The nanobody in this series covers a mostly helical surface of cgi121, a subunit of the EKC/KEOPS complex. One helix offers hydrophobic side chains followed by a run of charged ones, a helix near the C terminus adds a largely nonpolar patch, and a loop near the N terminus completes the site.

Target sequence: MILPLFPETQVHVFVYENVSNCAAIHEQLISQNPIYDYAFLDAATILYKKQVYSAIIRALEDRRDEQMKTKTIHSEVILSLSPKTEISSAFRQFSMTKKSKNIVVVKIDSKLTEEEEFERLDKLVEGNRVEFSDEELQKLIDFKVLKKNYKLDPSTLENPLASILSSIALRGYS

Starting nanobody: DVQLVESGGGLVQAGGSLRLSCAASGFTFNKYAMYWGRQAPGKGREWVSGITMRGRTTRYASSVKGRFTISRDNAKNTLYLQMNNLKPEDTALYYCAAGIFPFTTDFSDYDYWGQGTQVTVSS

Predicted starting complex, target first:
């Protein structure tokens, strides 16, 4: 997939449900195994495709402008989901953990087609791929987690998209 | 009550310049990416230019790149389009639009639209 703002950068996003090996994946991420060079997100924290794309766009803007706060573009995506500037909080709130059951996986700067990248990723993740769509994400979200992560009140919970997107875009500038 | 109000259109000779403005009210301007589109008589809408909410990134349709400059003033809640070296094919109704998504060229993703200002370029 090509984002209009970054036409030279190929991005793939995958969703897996019922993942049985998050603990093993987490161990590989801590070990910095280059085969696992993806952003692994807990799907319980992701409600919209636009939420993920907004974080990707923010991370890519900060990379271009030499304003990244983390060491890799994939870790920068995780930070960019957060309304807060603290790196450790962003990872705690949005990253896949050993206890995660459903995940969203982001690959930035891919040189592969979506299906070729999927074939690689599918060797690493023991779970069922589902469509990256708002319909599938809505089945996997934990609304209590979403409300807490973005400090949504009852007036914004019915349609939180604008509040979430502005939090991602304006972190550190308001 | 959201409003986007374009101004600065008019009749100009080929090779001339115009500066369009879009005054925004009723929403928090700096939370929105802003765009210009245009529609010539008998044609569909054409995406012209876009600018991200902090103004860090701009994009242009190939037909206007190098001649048009998009800008925004978040303190004045105003979007601009500087149009130089105008051609007869630039004749159109020019619209501003706003979208909460950081950047897209897909009109269906935009949240608010202005009514438009006419630009007519005579040969």
């Amino acid at each position: 997939m090509i984002l209009p703002l970054f036409p030279e950068t190929q991005v793939h996003v995958f969703v897996y449900e019922n993942v049985s090996n998050c603990a093993a994946i987490h161990e590989q991420l801590i070990s910095q195994n280059p085969i696992y060079d993806y952003a692994f997100l807990d799907a319980a924290t992701i409600l919209y495709k636009k939420q993920v794309y907004s974080a990707i766009i923010r991370a890519l803007e900060d990379r271009r402008d030499e304003q990244m706060k983390t060491k890799t573009i994939h870790s920068e995506v995780i930070l960019s989901l957060s309304p807060k500037t603290e790196i450790s909080s962003a990872f705690r709130q949005f990253s896949m953990t050993k206890k995660s059951k459903n995940i969203v996986v982001v690959k930035i700067d891919s040189k592969l087609t979506e299906e070729e990248e999927f074939e690689r990723l599918d060797k690493l993740v023991e779970g069922n791929r589902v469509e990256f769509s708002d319909e599938e994400l809505q089945k996997l979200i934990d609304f209590k987690v979403l409300k807490k992560n973005y400090k949504l009140d009852p007036s914004t919970l019915e349609n939180p998209l604008a509040s979430i997107l502005s939090s991602i875009a304006l972190r550190g500038y308001s | 009550d959201v409003q986007l109000v374009e101004s600065g259109g008019g009749l100009v000779q080929a090779g001339g310049s115009l500066r369009l403005s879009c005054a925004a009210s009723g929403f928090t301007f700096n939370k929105y990416a802003m765009y210009w589109g245009r529609q010539a008589p008998g044609k569909g809408r054409e995406w012209v230019s876009g600018i991200t909410m902090r103004g860090r990134t701009t994009r242009y349709a190939s037909s206007v790149k190098g001649r048009f400059t998009i800008s925004r003033d978040n303190a004045k809640n105003t979007l601009y389009l500087q149009m130089n070296n105008l051609k007869p094919e630039d004749t159109a109704l020019y619209y501003c639009a706003a979208g909460i998504f950081p950047f897209t060229t897909d009109f269906s993703d935009y949240d608010y639209w202005g009514q438009g200002t006419q630009v007519t370029v005579s040969s």

All structures here are computed rather than measured, and every binding outcome is a prediction drawn from a modeled interface. Residues are numbered sequentially along each chain, not by an antibody scheme. Each variant makes one swap in the current lead, the best design so far, and is compared with it.

## Variant 1: T57W

Swapping T to W at position 57, in CDR2, is predicted to destabilize the complex severely. The binder's threonine rests against target L5 and R64 and hydrogen bonds to E61 and R64. With tryptophan, the model finds no reliable binding arrangement, so new contacts cannot be assigned. Losing the hydroxyl and adding a bulky ring are plausible causes. The starting design remains the lead.

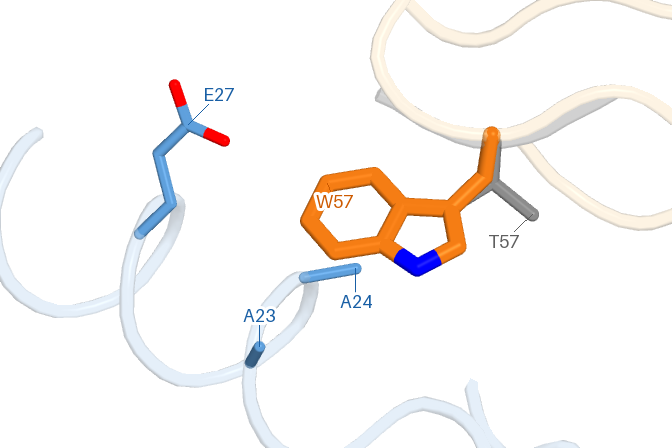
T to W at position 57, with the old binder laid onto the new pose, showing the old side chain in gray, the new one in orange and target A23, A24 and E27 in blue. Dashes in these pictures mark polar contacts in a single prediction; only those that persist from model to model count as bonds in the text.

## Variant 2: T57S

The predicted consequence of T to S at position 57 is greatly strengthened binding. Serine keeps the hydrogen bonds to target E61 and R64 and the contact with L5, but no longer packs against R64. In CDR3, binder F103 and T105 now reach target P4. Removing threonine's methyl group while keeping its hydroxyl may let the surfaces settle together more comfortably. This variant becomes the lead.

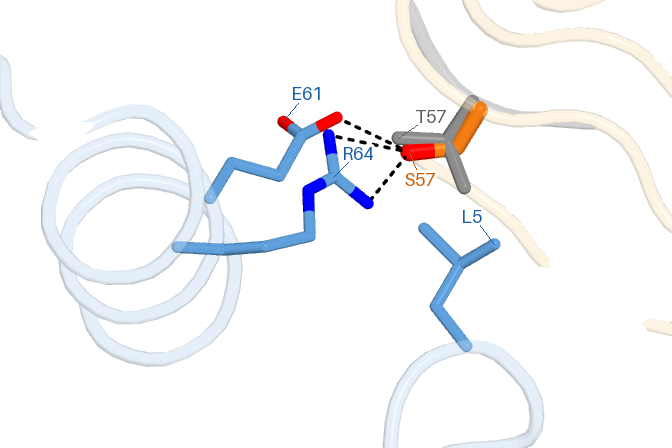
T to S at position 57, with target L5, E61 and R64.

## Variant 3: R59V

With R to V at position 59, in CDR2, the complex is expected to form about as readily. Arginine lies against target L5 and hydrogen bonds to its backbone, whereas valine only grazes that residue. Binder R56 also loses its proximity to the like-charged target R64, which might offset the lost contacts. The swap is not kept.

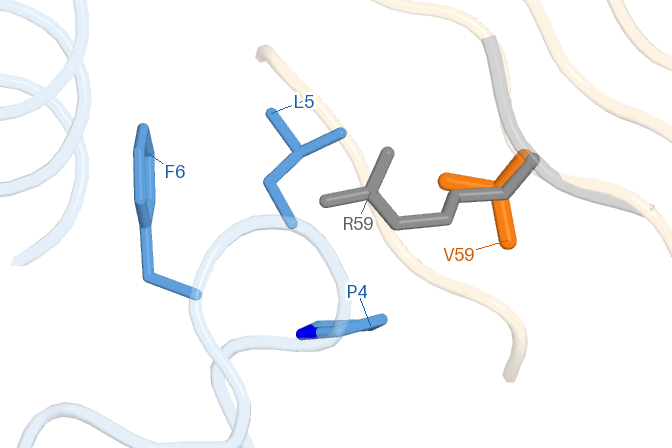
R to V at position 59, with target P4, L5 and F6.

## Variant 4: I100M

Under I to M at position 100, in CDR3, the predicted affinity hardly moves. Methionine retains isoleucine's packing against target A162 and L165 and extends to L161. Other contacts are traded: binder R59 gains a hydrogen bond to the backbone of target P4, for example, while binder R54 loses its bond to target Y173. The nonpolar patch seems to accept either side chain. The lead keeps I100.

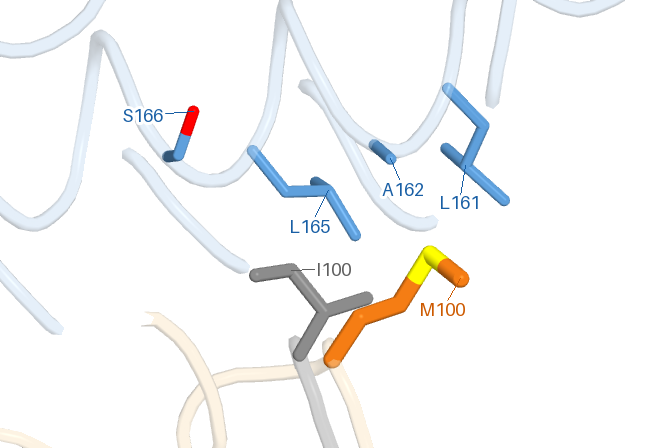
I to M at position 100, with target L161, A162, L165 and S166.

## Variant 5: R59L

With R to L at position 59, the binder is predicted to hold the target more tightly. Leucine gives up arginine's contacts with target L5, including the backbone hydrogen bond, and sits against P4. Since valine brings no gain, nonpolar character alone appears insufficient, and leucine's extra reach toward the proline ring may be what matters. L59 joins S57 in the lead.

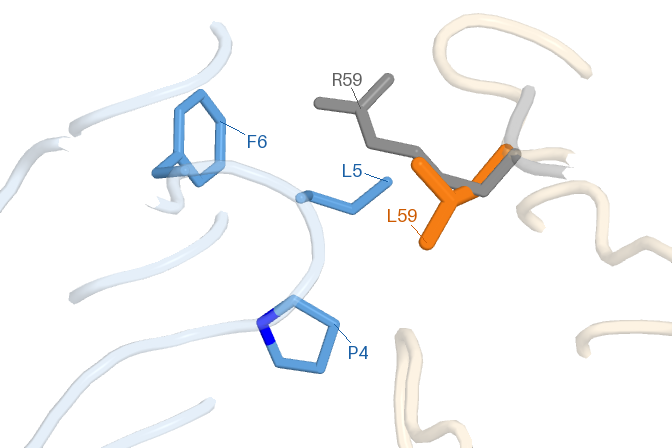
R to L at position 59, with target P4, L5 and F6.

## Variant 6: S57G

Swapping S to G at position 57 sharply destabilizes the modeled complex. Glycine lacks the side chain with which serine touches target L5 and can hydrogen bond to E61 and R64, and no dependable placement of the binder emerges. Smallness alone evidently does not explain serine's advantage. The hydroxyl probably matters, and glycine may also loosen the loop. S57 stays.

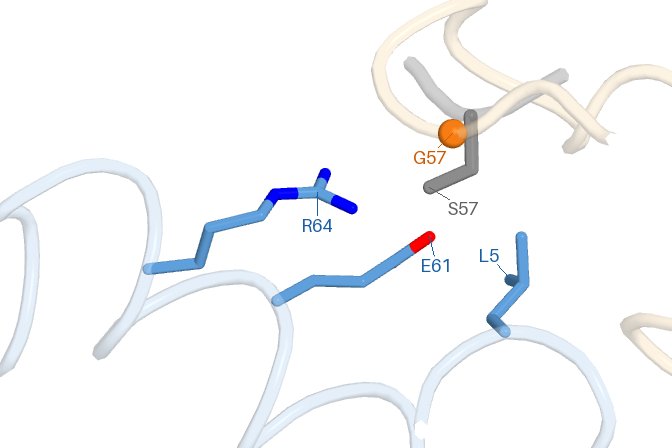
S to G at position 57, with target L5, E61 and R64.

## Variant 7: K31V

The computed consequence of K to V at position 31, in CDR1, is essentially preserved binding. Lysine touches target S166 and L170, while valine reaches only L170. Elsewhere, binder R54 gains a hydrogen bond to the backbone of target A169, and binder M53 loses contact with target L170. Lysine's charge appears dispensable, but the lead is unchanged.

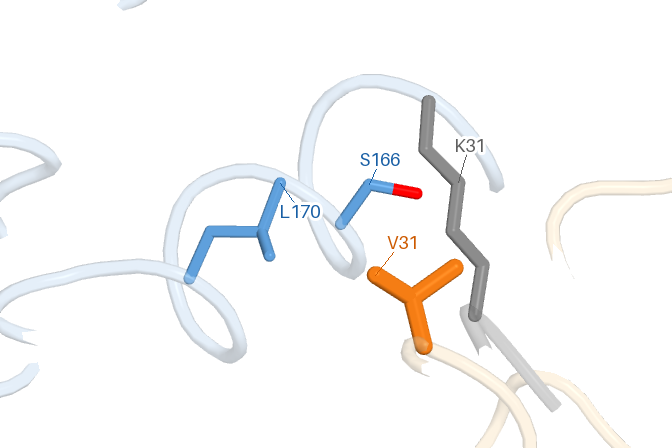
K to V at position 31, with target S166 and L170.

## Variant 8: K31H

After K to H at position 31, the complex is predicted to form about as readily as before. Like valine, histidine keeps the contact with target L170 and loses that with S166. Similar results from such different side chains suggest a tolerant position. The swap is not carried forward.

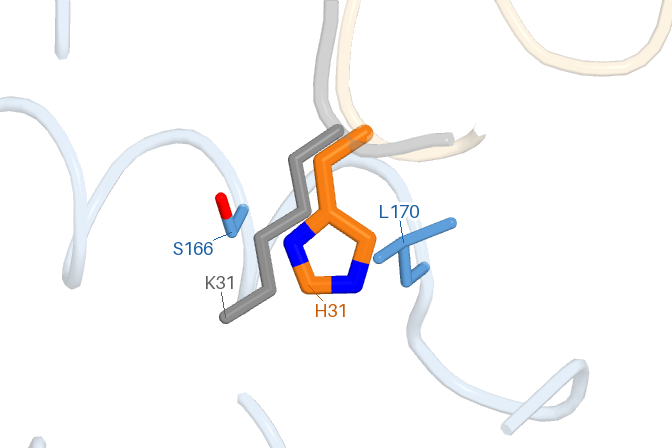
K to H at position 31, with target S166 and L170.

## Variant 9: K31A

Under K to A at position 31, the predicted affinity edges upward. Despite its size, alanine touches target S166 and L170, as lysine does. Binder T52 gains a hydrogen bond to target E61, and binder R54 bonds to the backbone of target A169, although it also nears the like-charged R58. Binder M53 and I100 lose contact with target L170 and A162, respectively. A methyl group may fit this helix more neatly, but such mixed changes leave the cause of the slight gain uncertain. A31 enters the lead.

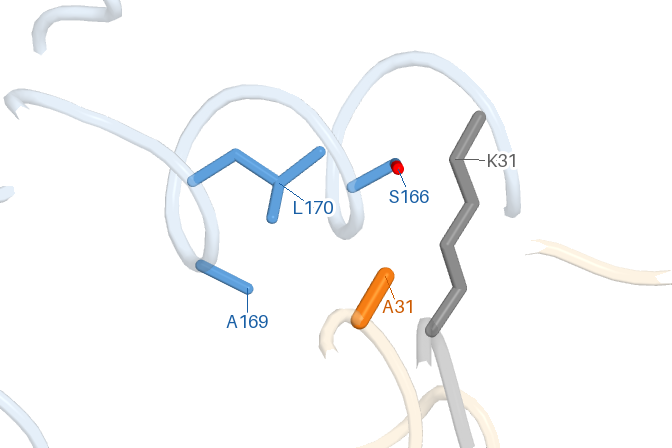
K to A at position 31, with target S166, A169 and L170.

## Variant 10: S57W

With S to W at position 57, the binder is expected to bind less tightly. In this background tryptophan can be placed, lying against target L5, R64 and D65 and hydrogen bonding to D65. However, serine's bonds to target E61 and R64 disappear, as does the bond from binder T52 to E61. New salt bridges from binder R54 to target E61 and D62 apparently do not compensate. The current lead retains S57.

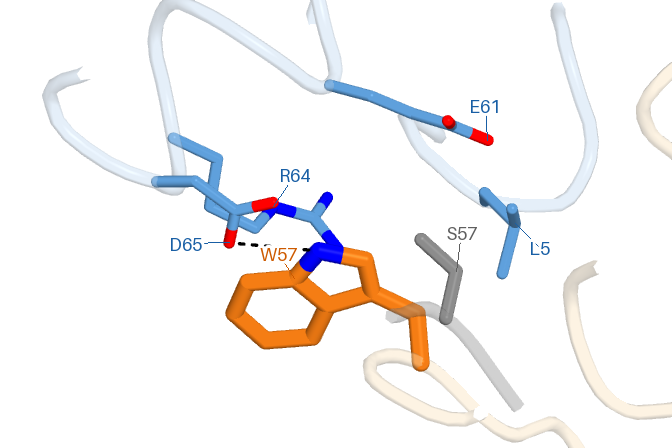
S to W at position 57, with target L5, E61, R64 and D65.

## Variant 11: M53W

Swapping M to W at position 53, in CDR2, is predicted to stabilize the complex. Methionine touches target A169, whereas tryptophan spans A169 and R58, linking the helices. A broad aromatic ring is well suited to lying against arginine, which may explain the gain. Binder N30, R56 and I100 also pick up packing against target L170, D65 and A162, respectively. W53 is carried forward.

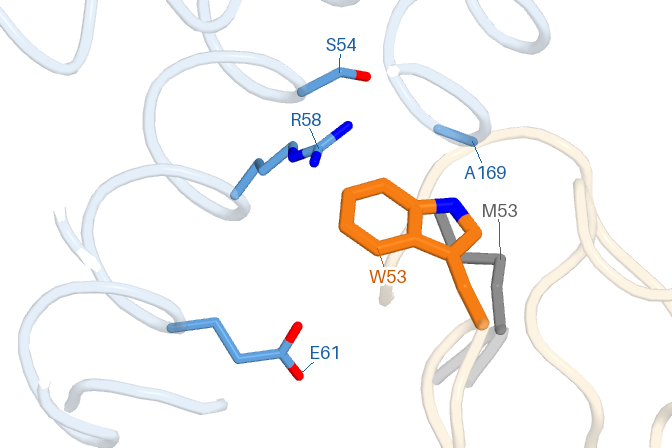
M to W at position 53, with target S54, R58, E61 and A169.

## Variant 12: N30L

The predicted consequence of N to L at position 30, in CDR1, is weakened binding. Leucine keeps asparagine's contact with target L170 and adds Y173. Binder R54 gains hydrogen bonds to target Y173 and the R171 backbone, while binder I100 loses target A162. These mostly added contacts do not explain the decline. N30 stays.

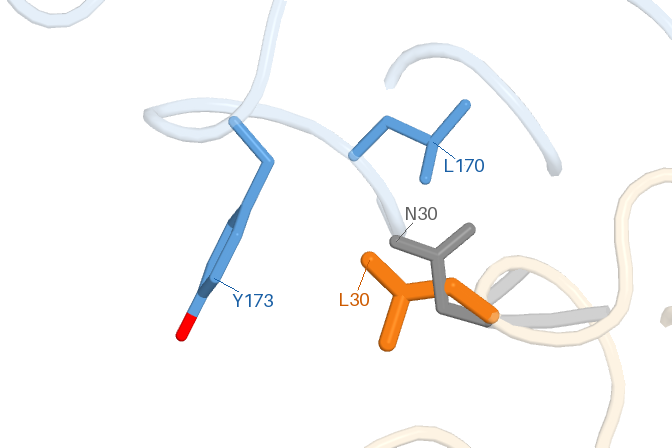
N to L at position 30, with target L170 and Y173.

## Variant 13: T52Y

After T to Y at position 52, in CDR2, the complex is expected to form less readily. Threonine's hydrogen bond to target E61 gives way to tyrosine packing against L5. Binder R56 loses its bond to the backbone of target E61, and binder P102 loses target S54, although other packing appears. The larger ring probably disturbs the polar network around E61. The lead keeps T52.

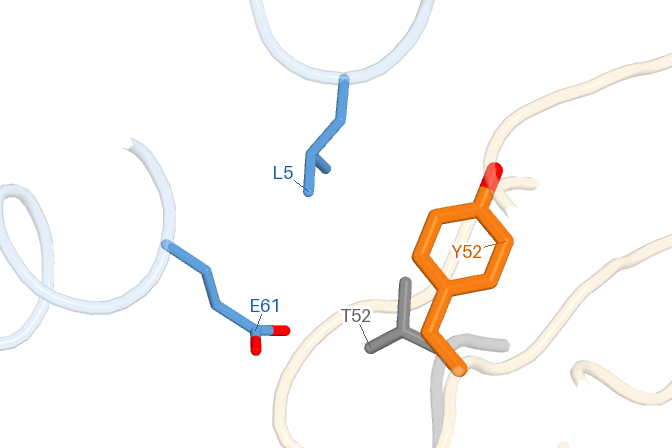
T to Y at position 52, with target L5 and E61.

## Variant 14: I100Y

Under I to Y at position 100, the computed affinity falls. In the current lead, isoleucine touches target A162, L165 and S166, and tyrosine keeps only A162 and L165. Binder N30 and F101 also lose contact with target L170 and I57, respectively. Given that flexible methionine is tolerated, the rigid ring may fit poorly and shift neighboring residues. I100 is retained.

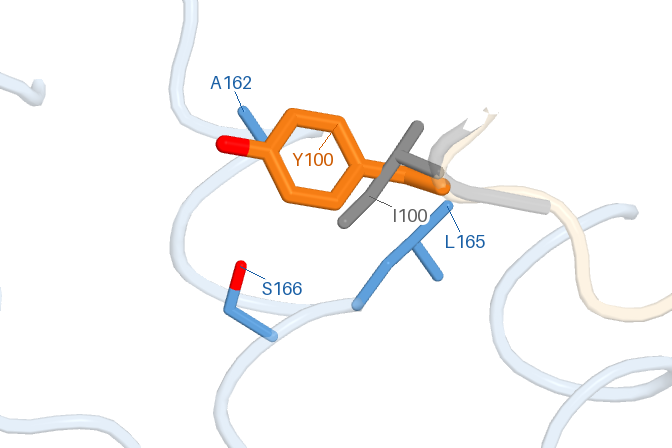
I to Y at position 100, with target A162, L165 and S166.

## The resulting design

Variant 11 is the best of the series, carrying A31, W53, S57 and L59. It is predicted to bind far better than the starting nanobody, and its interface is modeled with confidence.

Final sequence: DVQLVESGGGLVQAGGSLRLSCAASGFTFNAYAMYWGRQAPGKGREWVSGITWRGRSTLYASSVKGRFTISRDNAKNTLYLQMNNLKPEDTALYYCAAGIFPFTTDFSDYDYWGQGTQVTVSS

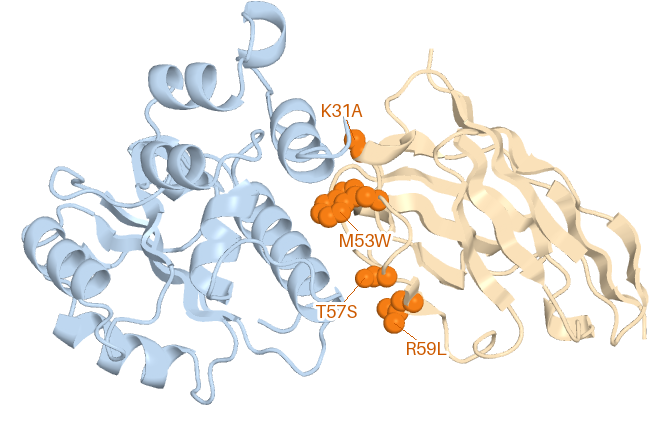
The whole final complex, with the target in pale blue, the binder in pale orange and the side chains that differ from the start as orange spheres.

## What cgi121 asks of a binder

The predictions favor small hydroxyl side chains facing target E61 and R64: serine at binder position 57 above all, supported by threonine at 52. Nearby, they favor tryptophan at 53, between target R58 and A169, and leucine at 59, although its contact with target P4 does not persist in the final model. Against the C-terminal helix, position 100 suits a nonaromatic hydrophobic residue such as isoleucine or methionine, while position 31 is permissive, with a slight preference for alanine.

Other parts of the modeled interface are never varied, so their preferences remain untested. Binder F101 and P102 cover the area around target I57, and binder F103 meets target L5. Binder R56 forms salt bridges with target D62 and D65, as binder D109 does with target K50.

The predictions argue against tryptophan or glycine at 57, tyrosine at 52 or 100, and leucine at 30. They favor added bulk only where it fits the surface and leaves the hydrogen bonds around target E61 intact.